Substitutions in a nanobody designed against HPr

The target is the phosphotransferase system phosphocarrier protein HPr from Pseudomonadota: MDGSTITAEIGIVNRRGLHARAAAKLVTLAEQFTANVEVAKDGQSVSARSIMGLMMLGAGIGSTVTLSAEGFDAREALDAITALIEAGFHETD

The starting nanobody (VHH), numbered sequentially like the target and not by an antibody scheme, is: QVQLVESGGGSVQAGGSLRLSCAASGRTDSILLMAWFRQAPGKERENVAVIYVNYDVTYYAESVKGRFTISRDNAKNTVYLQMNSLKPEDTAVYYCAADLPRKSYNSPPGEYAYWGQGTQVTVSS

The predicted pose of the binder on its target:
């Protein structure tokens, strides 16, 4: 059913938030999946494959974003992307 | 449920190379990613390299980019860290870690689910 969308709320934990390098990491990972993944904050939703869109969300440390995914590999996509975000985009700052 | 065993640590002069191995055993079919961390005396543990095992997507700390390479051998459930152009600043205990997909997105985020015992790398000038 194409109407099946799964979602997750994830907190931003790295000091610089969803800045250019973090957004690039998210895009690189999202591109491994066929699922349509969107990232939302404060009523705005952007594609997980758009570095510019992700940066424009303004998601800083302590903010919460909502991931939504639709497609046959949506669960796998969410699992990978949530792990990336929860790890602070693998940044030590 | 998952055990991680590091090997390949040792002492080497600056400019040298070492290759670390991390063998995973147990219920390894659900591992999402594996990573290397290191902790130098008096410092906080830091992520060095990550591999998303089913997708061969890798990430590196800036301090090691271009010098270290993470790779995997799925047939043996083994992840490697090739360390080239080693510097005294790379001296640390290196830990292998593994994480699994979340079972529920209602849970708070956790740290990596499984950790190895660590292997010492010492780089002398």
């Amino acid at each position: 059913m194409d109407g099946s969308t799964i979602t997750a709320e994830i907190g931003i934990v790295n000091r610089r938030g969803l800045h250019a390098r973090a957004a690039a990491k998210l895009v690189t990972l999202a591109e491994q999946f066929t699922a349509n993944v969107e990232v939302a904050k404060d009523g705005q939703s952007v594609s997980a494959r758009s570095i510019m869109g992700l940066m424009m969300l303004g998601a800083g440390i302590g903010s919460t974003v909502t991931l939504s995914a639709e497609g046959f590999d949506a669960r796998e996509a969410l699992d990978a992307i949530t792990a990336l975000i929860e790890a602070g985009f693998h940044e030590t700052d | 449920q998952v055990q991680l065993v590091e090997s390949g640590g040792g002492s080497v002069q600056a400019g040298g190379s070492l290759r670390l191995s991390c063998a995973a055993s147990g219920r390894t079919d659900s591992i999402l990613l594996m990573a290397w961390f290191r902790q130098a005396p008096g410092k906080e543990r830091e992520n060095v390299a990550v591999i998303y095992v089913n997708y061969d997507v890798t990430y590196y700390a800036e301090s090691v980019k271009g010098r270290f390479t993470i790779s995997r051998d799925n047939a043996k459930n083994t992840v490697y860290l090739q360390m080239n152009s080693l510097k005294p600043e790379d001296t640390a205990v290196y830990y292998c870690a593994a994480d699994l997909p979340r079972k529920s997105y209602n849970s708070p985020p956790g740290e990596y689910a499984y950790w190895g015992q660590g292997t010492q790398v010492t780089v002398s000038s």

All structures and binding outcomes here are computed predictions, and none comes from an assay.

1. S104D is predicted to make binding stronger than in the starting design. In the binder's CDR3, S104 has no lasting contact with HPr, whereas D104 grazes the target's R75. The binder's neighboring K103 also gains a backbone hydrogen bond to R75. A negative charge near that arginine plausibly helps settle the loop, although no salt bridge appears. This mutant becomes the reference, meaning the best design so far, on which the next substitution is made.

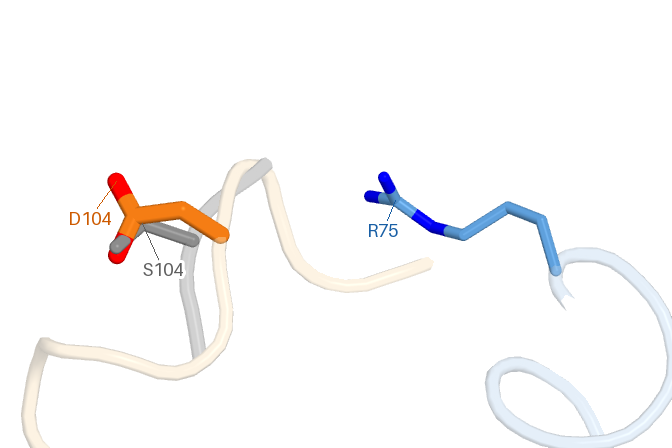
S104D near the target's R75, with the old side chain in gray, the new one in orange and target residues in blue. Dashes in these pictures mark polar contacts in a single prediction; the text goes by what most predictions agree on, which may be fewer bonds.

2. D99E, placed in the reference, shifts predicted binding unfavorably. The binder's D99, also in CDR3, makes no consistent contact with the target, and the longer glutamate only brushes HPr's A83. Bringing a carboxylate toward a nonpolar methyl group may cost hydration without offering anything in return. D99 stays.

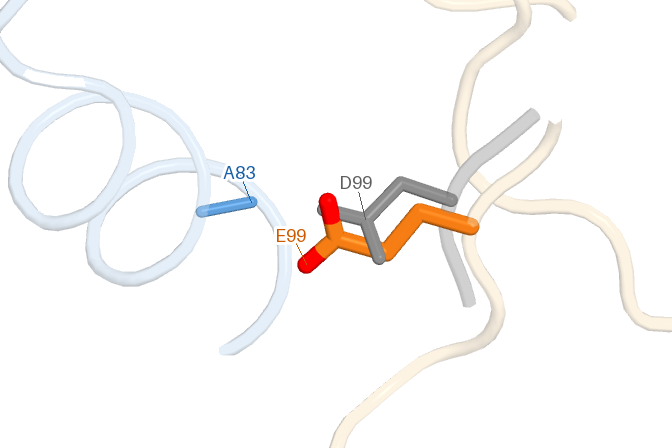
D99E with the target's A83.

3. With P101Y, the binder is predicted to be much looser than the reference. Its CDR3 proline rests against HPr's D79, but the mutant yields no reliable bound structure, so the tyrosine's contacts are unknown. The large ring may not fit, or the loop may need proline's backbone constraint. P101 is kept.

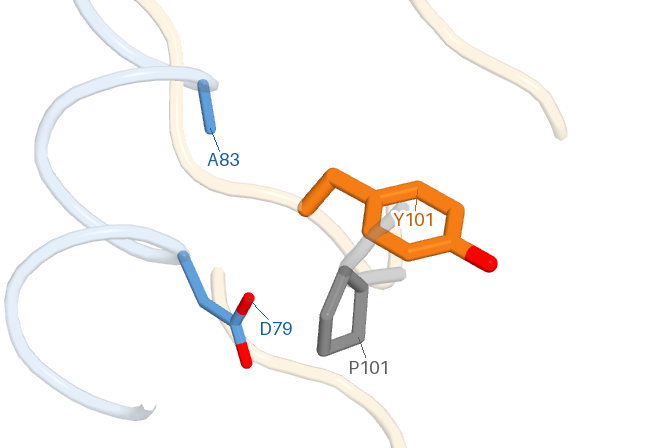
P101Y overlaid on the earlier design's pose, with the target's D79 and A83.

4. Taken on its own, Y52L appears to disfavor binding strongly in the prediction. The binder's Y52, in CDR2, lies against HPr's L29, A80 and H90, and hydrogen bonds to H90 and the backbone of L84. The leucine mutant cannot be placed on the target with confidence. Leucine is hydrophobic but shorter and has no hydroxyl, so it probably cannot fill this mixed packing and polar role. It is not carried forward.

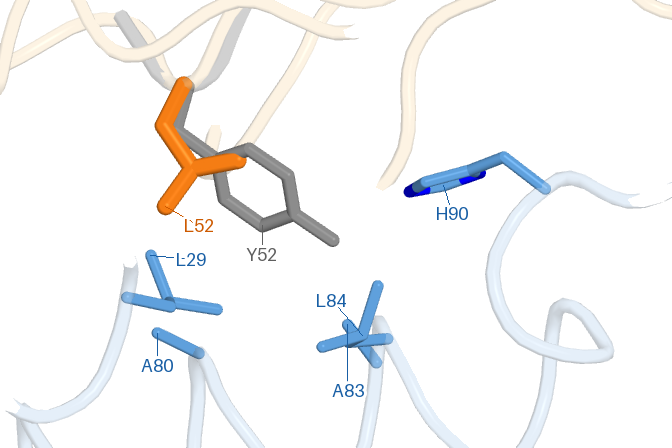
Y52L overlaid on the earlier design's pose, with the target's L29, A80, A83, L84 and H90.

5. On this prediction, Y59R would make binding far weaker. The binder's Y59, another CDR2 tyrosine, sits against HPr's K25, L84 and H90 and hydrogen bonds to the K25 backbone. No dependable complex emerges with arginine. Losing the ring's packing while adding positive charge beside the target's lysine is a plausible cause. The reference keeps Y59.

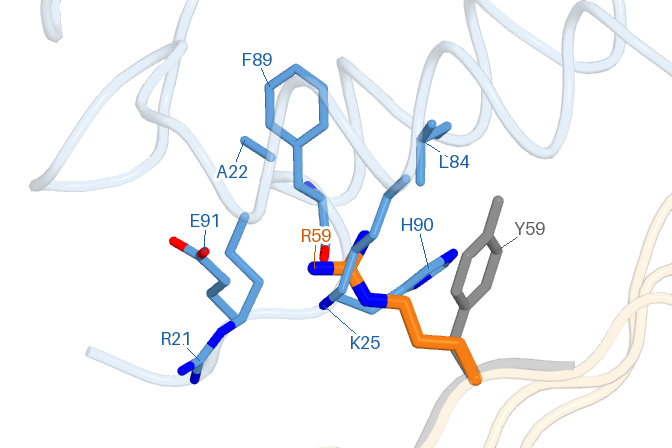
Y59R overlaid on the earlier design's pose, with target residues including R21, K25, L84 and H90.

6. Introducing L33H moves modelled binding in an unfavorable direction. Leucine and histidine at this CDR1 position both make only glancing contact with HPr's A83 and H90. The differences lie elsewhere: the binder's Y52 loses its packing against the target's A80, and the binder's R102 loses a backbone hydrogen bond to the target's R75. This suggests that L33 supports the surrounding loops better than a more polar ring does. L33 stays.

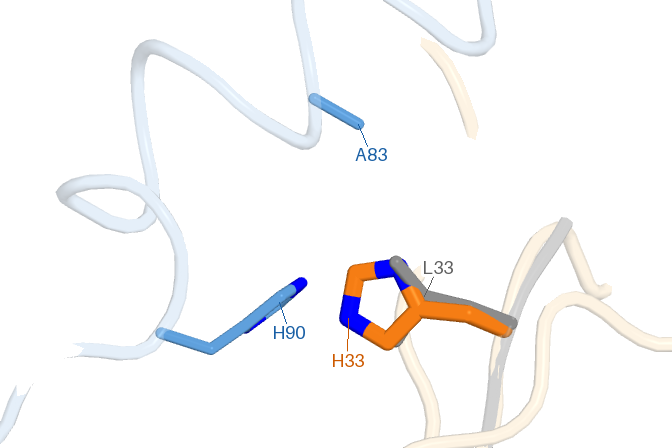
L33H with the target's A83 and H90.

7. The Y105W mutant is predicted to be roughly on par with the reference. The binder's Y105, in CDR3, nestles against HPr's A8, R75, L78 and T82, with hydrogen bonds to D79 and to the backbone of L78 and D79. Tryptophan keeps that packing, extends it to I6 and D79, and still hydrogen bonds to D79, but the backbone bonds disappear. The broader ring may roughly compensate for them. With no gain, Y105 is retained.

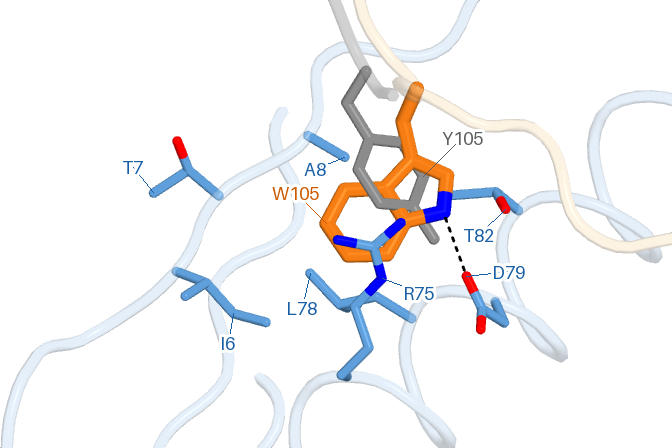
Y105W with target residues including I6, A8, R75, L78, D79 and T82.

8. By itself, L32A appears to carry a large penalty in predicted binding. The binder's L32, in CDR1, leans on HPr's A80, and shortening it leaves no trustworthy binding pose. Because the target's alanine is so small, the binder probably has to supply the nonpolar bulk that closes the gap, though leucine might also help shape CDR1. L32 is kept.

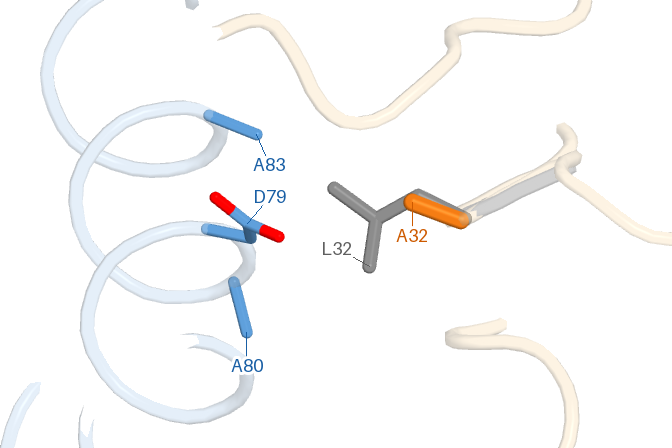
L32A overlaid on the earlier design's pose, with the target's D79, A80 and A83.

9. The prediction is that D99Y would strengthen binding. Where the binder's aspartate has no stable contact, tyrosine packs against HPr's A83. The binder's L32 switches from the target's A80 to A83, and its Y105 gains packing with I10 and a hydrogen bond to T82. In exchange, the binder's P101 loses contact with D79 and its R102 loses the backbone bond to R75. An uncharged ring covering the alanine is a likely source of the net gain. This mutant, carrying S104D and D99Y, is the new reference.

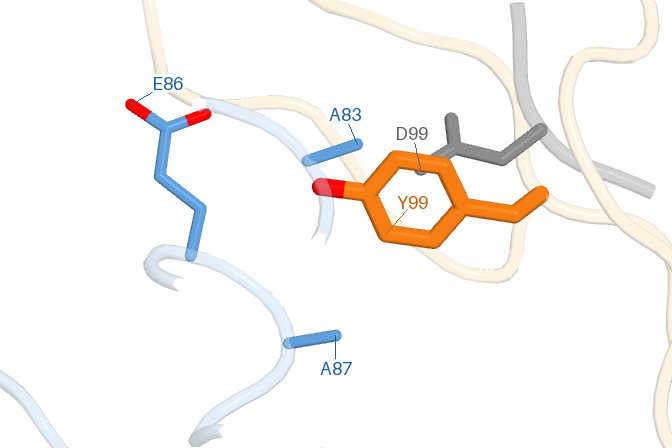
D99Y with the target's A83, E86 and A87.

10. Y99K, placed in the reference, shifts computed binding for the worse. Lysine only skims HPr's A83 and E86, replacing the tyrosine's packing on A83 without forming a salt bridge. The binder's L32 returns to A80, its P101 regains D79 and its K103 bonds to R75 through the backbone, but framework residues E46 and N47 lose their hold on the target's T92. Together with D99E, this suggests that covering A83 matters more than supplying either charge. Y99 stays.

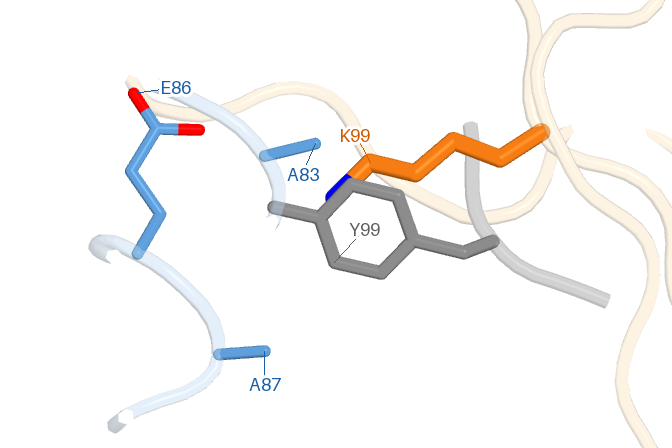
Y99K with the target's A83, E86 and A87.

11. With Y55A, the binder is expected to hold about as tightly as the reference. The CDR2 tyrosine rests against HPr's F33, while alanine makes no persistent contact. The binder's Y52 also loses its hydrogen bond to the target's L84 backbone, and its Y105 loses those to the L78 and D79 backbone. The contacts do not explain why these losses cost so little, but the ring at 55 seems dispensable. The reference is unchanged.

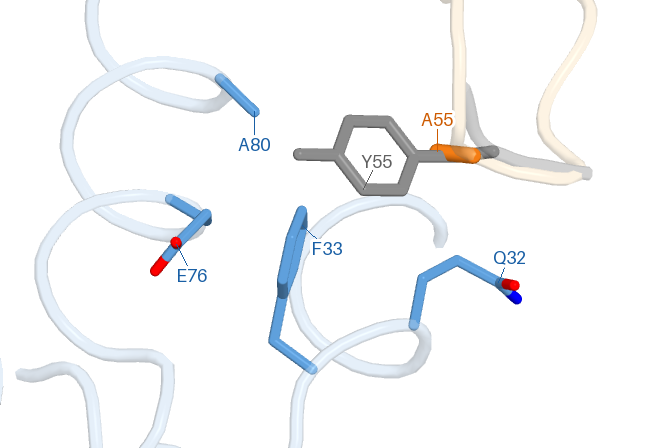
Y55A with the target's Q32, F33, E76 and A80.

12. Taken alone, V53P appears neutral for predicted binding. Neither valine nor proline at this CDR2 position engages HPr steadily. The binder's adjacent Y52 picks up a hydrogen bond to the target's A80 backbone, without an overall benefit. The loop seems to tolerate proline's restricted geometry here, but V53 is retained.

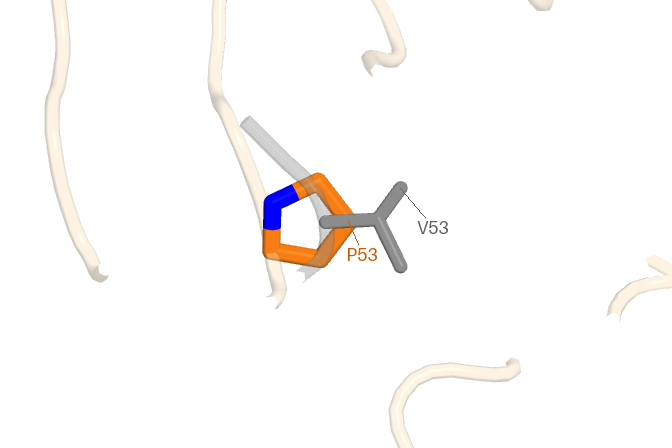
V53P, with no target residue close enough to be drawn.

13. On this prediction, Y112S would make binding little different. The binder's Y112, late in CDR3, just reaches HPr's H90, and serine has no regular contact. The binder's L32 moves from A83 to A80, its P101 regains D79 and its R102 regains the backbone bond to R75. Meanwhile its Y52 and Y105 lose their bonds to the target's backbone at L84 and L78, respectively. These exchanges may roughly cancel, and Y112 stays.

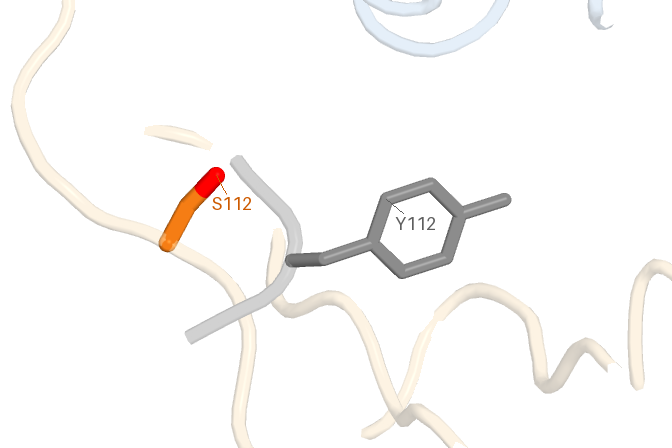
Y112S, with the old binder overlaid on the new pose and no target residue close enough to be drawn.

14. Y112G, placed in the reference, leaves modelled binding about where it was. Glycine also gives up the faint contact with HPr's H90. The binder's L32, P101 and R102 shift as they do with serine, its Y52 again loses the bond to the L84 backbone, and its Y99 stops packing against A83. Why that last loss is tolerated is unclear. Both mutants suggest that the side chain at 112 contributes little, and neither is adopted.

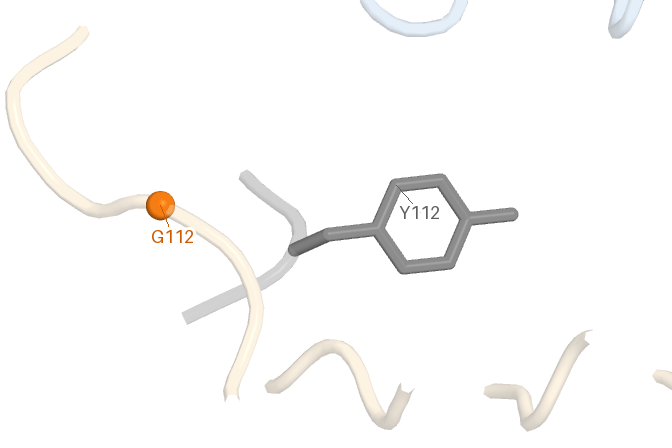
Y112G, with the old binder overlaid on the new pose and no target residue close enough to be drawn.

15. The Y52M mutant is predicted to bind far more loosely than the reference. Methionine preserves the packing against HPr's L29 and A80 but lacks the hydrogen bond to the L84 backbone. The binder's L32 trades A83 for D79, and its E46 and N47 release the target's T92. Restored contacts from the binder's P101 to D79 and R102 to R75 do not make up the difference. Nonpolar contact alone seems insufficient at 52, so tyrosine stays.

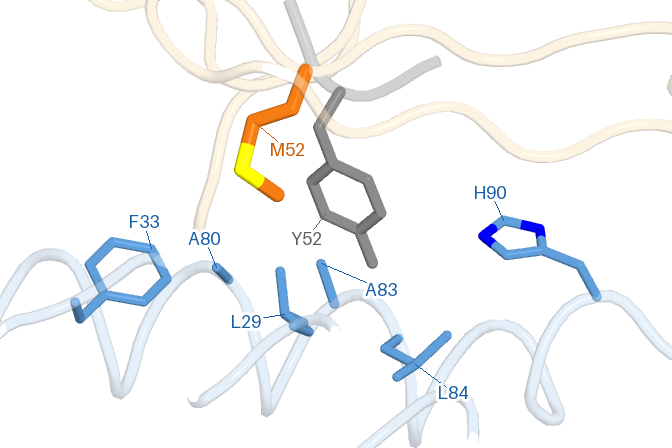
Y52M with the target's L29, F33, A80, A83, L84 and H90.

16. On its own, Y52F appears to disfavor predicted binding by a wide margin. Phenylalanine removes only the hydroxyl: the ring still meets HPr's L29 and A80, but the bond to the L84 backbone is gone. The binder's framework E62 also loses a salt bridge with the target's R21. This points to the hydroxyl as important. Since that particular bond also vanishes in neutral mutants that keep Y52, the hydroxyl probably does more, perhaps satisfying other polar groups nearby. Y52 is kept.

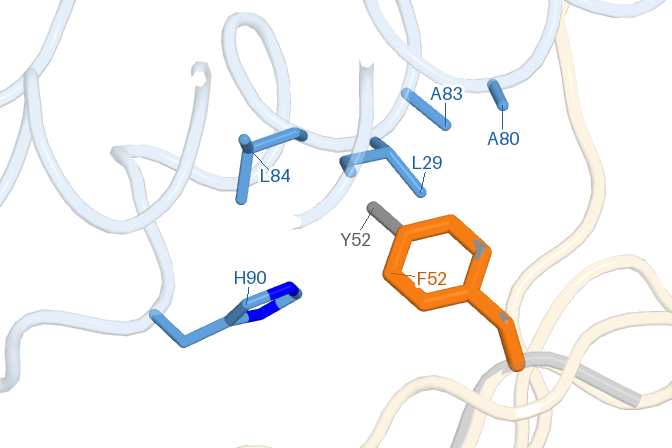
Y52F with the target's L29, A80, A83, L84 and H90.

17. According to the prediction, Y52N would weaken binding greatly. No convincing complex is obtained, so there are no new contacts to compare. Asparagine can hydrogen bond, but it is probably too short and polar to fill the space by HPr's L29 and A80 while reaching the L84 backbone. Across the replacements at 52, the site appears to need both ring and hydroxyl. The reference is unchanged.

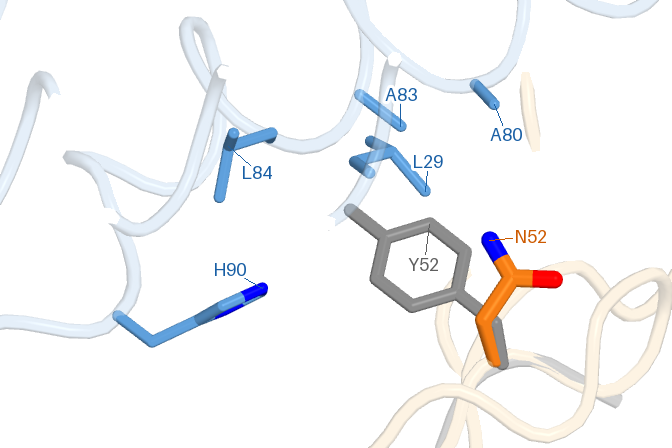
Y52N overlaid on the earlier design's pose, with the target's L29, A80, A83, L84 and H90.

18. Putting Y105R into the reference shifts predicted binding unfavorably. The binder's tyrosine packs against HPr's A8, I10, L78 and T82, and hydrogen bonds to D79, T82 and the backbone of L78 and D79. Arginine abandons all of these to lie against the target's T7, hydrogen bonding to it and its backbone. A new bond from the binder's Y52 to the A80 backbone does not compensate. Given that tryptophan is tolerated, this largely nonpolar patch seems to prefer an aromatic ring. Y105 stays.

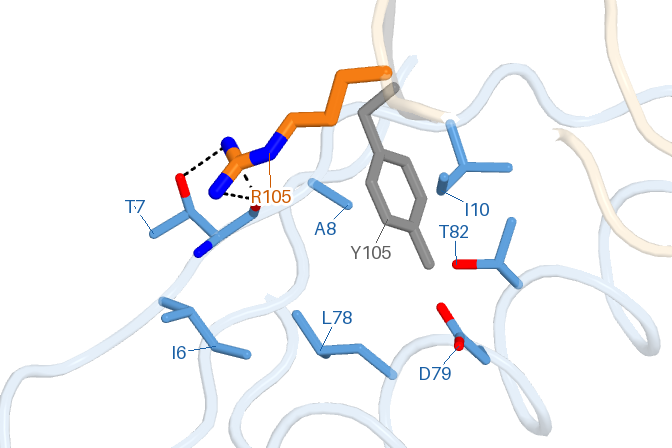
Y105R with target residues including T7, A8, I10, L78, D79 and T82.

The best design overall carries S104D and D99Y. It has a confidently modelled interface and is predicted to bind far better than the starting nanobody.

Its sequence is: QVQLVESGGGSVQAGGSLRLSCAASGRTDSILLMAWFRQAPGKERENVAVIYVNYDVTYYAESVKGRFTISRDNAKNTVYLQMNSLKPEDTAVYYCAAYLPRKDYNSPPGEYAYWGQGTQVTVSS

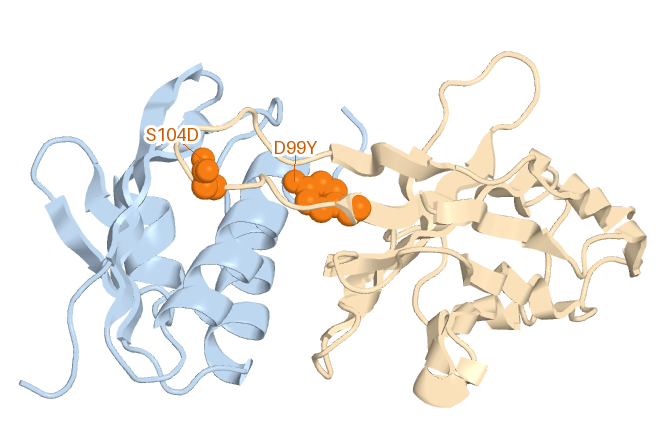
The whole final complex, with the target in pale blue, the binder in pale orange and side chains that differ from the start as orange spheres.

Against HPr, the predictions favor aromatic side chains that pack against its helices while making hydrogen bonds. Binder position 52 wants tyrosine, between the target's L29, A80 and L84, and even phenylalanine is a poor substitute. Tyrosine also suits binder position 59, against K25, L84 and H90. Binder position 105 takes tyrosine or tryptophan where the strand bearing A8 meets the helix bearing L78, D79 and T82.

Around the target's A80 and A83, the predictions favor uncharged bulk, supplied by the binder's L32 and Y99, with L33 and P101 left in place. Aspartate at binder position 104, near the target's R75, helps as well. Salt bridges from the binder's R102 to E86 and from its E62 to R21 are present in the final model, but those binder positions are untested. Binder positions 53, 55 and 112 tolerate the substitutions tried without gaining from them. The changes to avoid in the binder are replacing Y52, shrinking L32, putting histidine at 33 or tyrosine at 101, placing a charged side chain at 99, and trading the ring at 59 or 105 for arginine.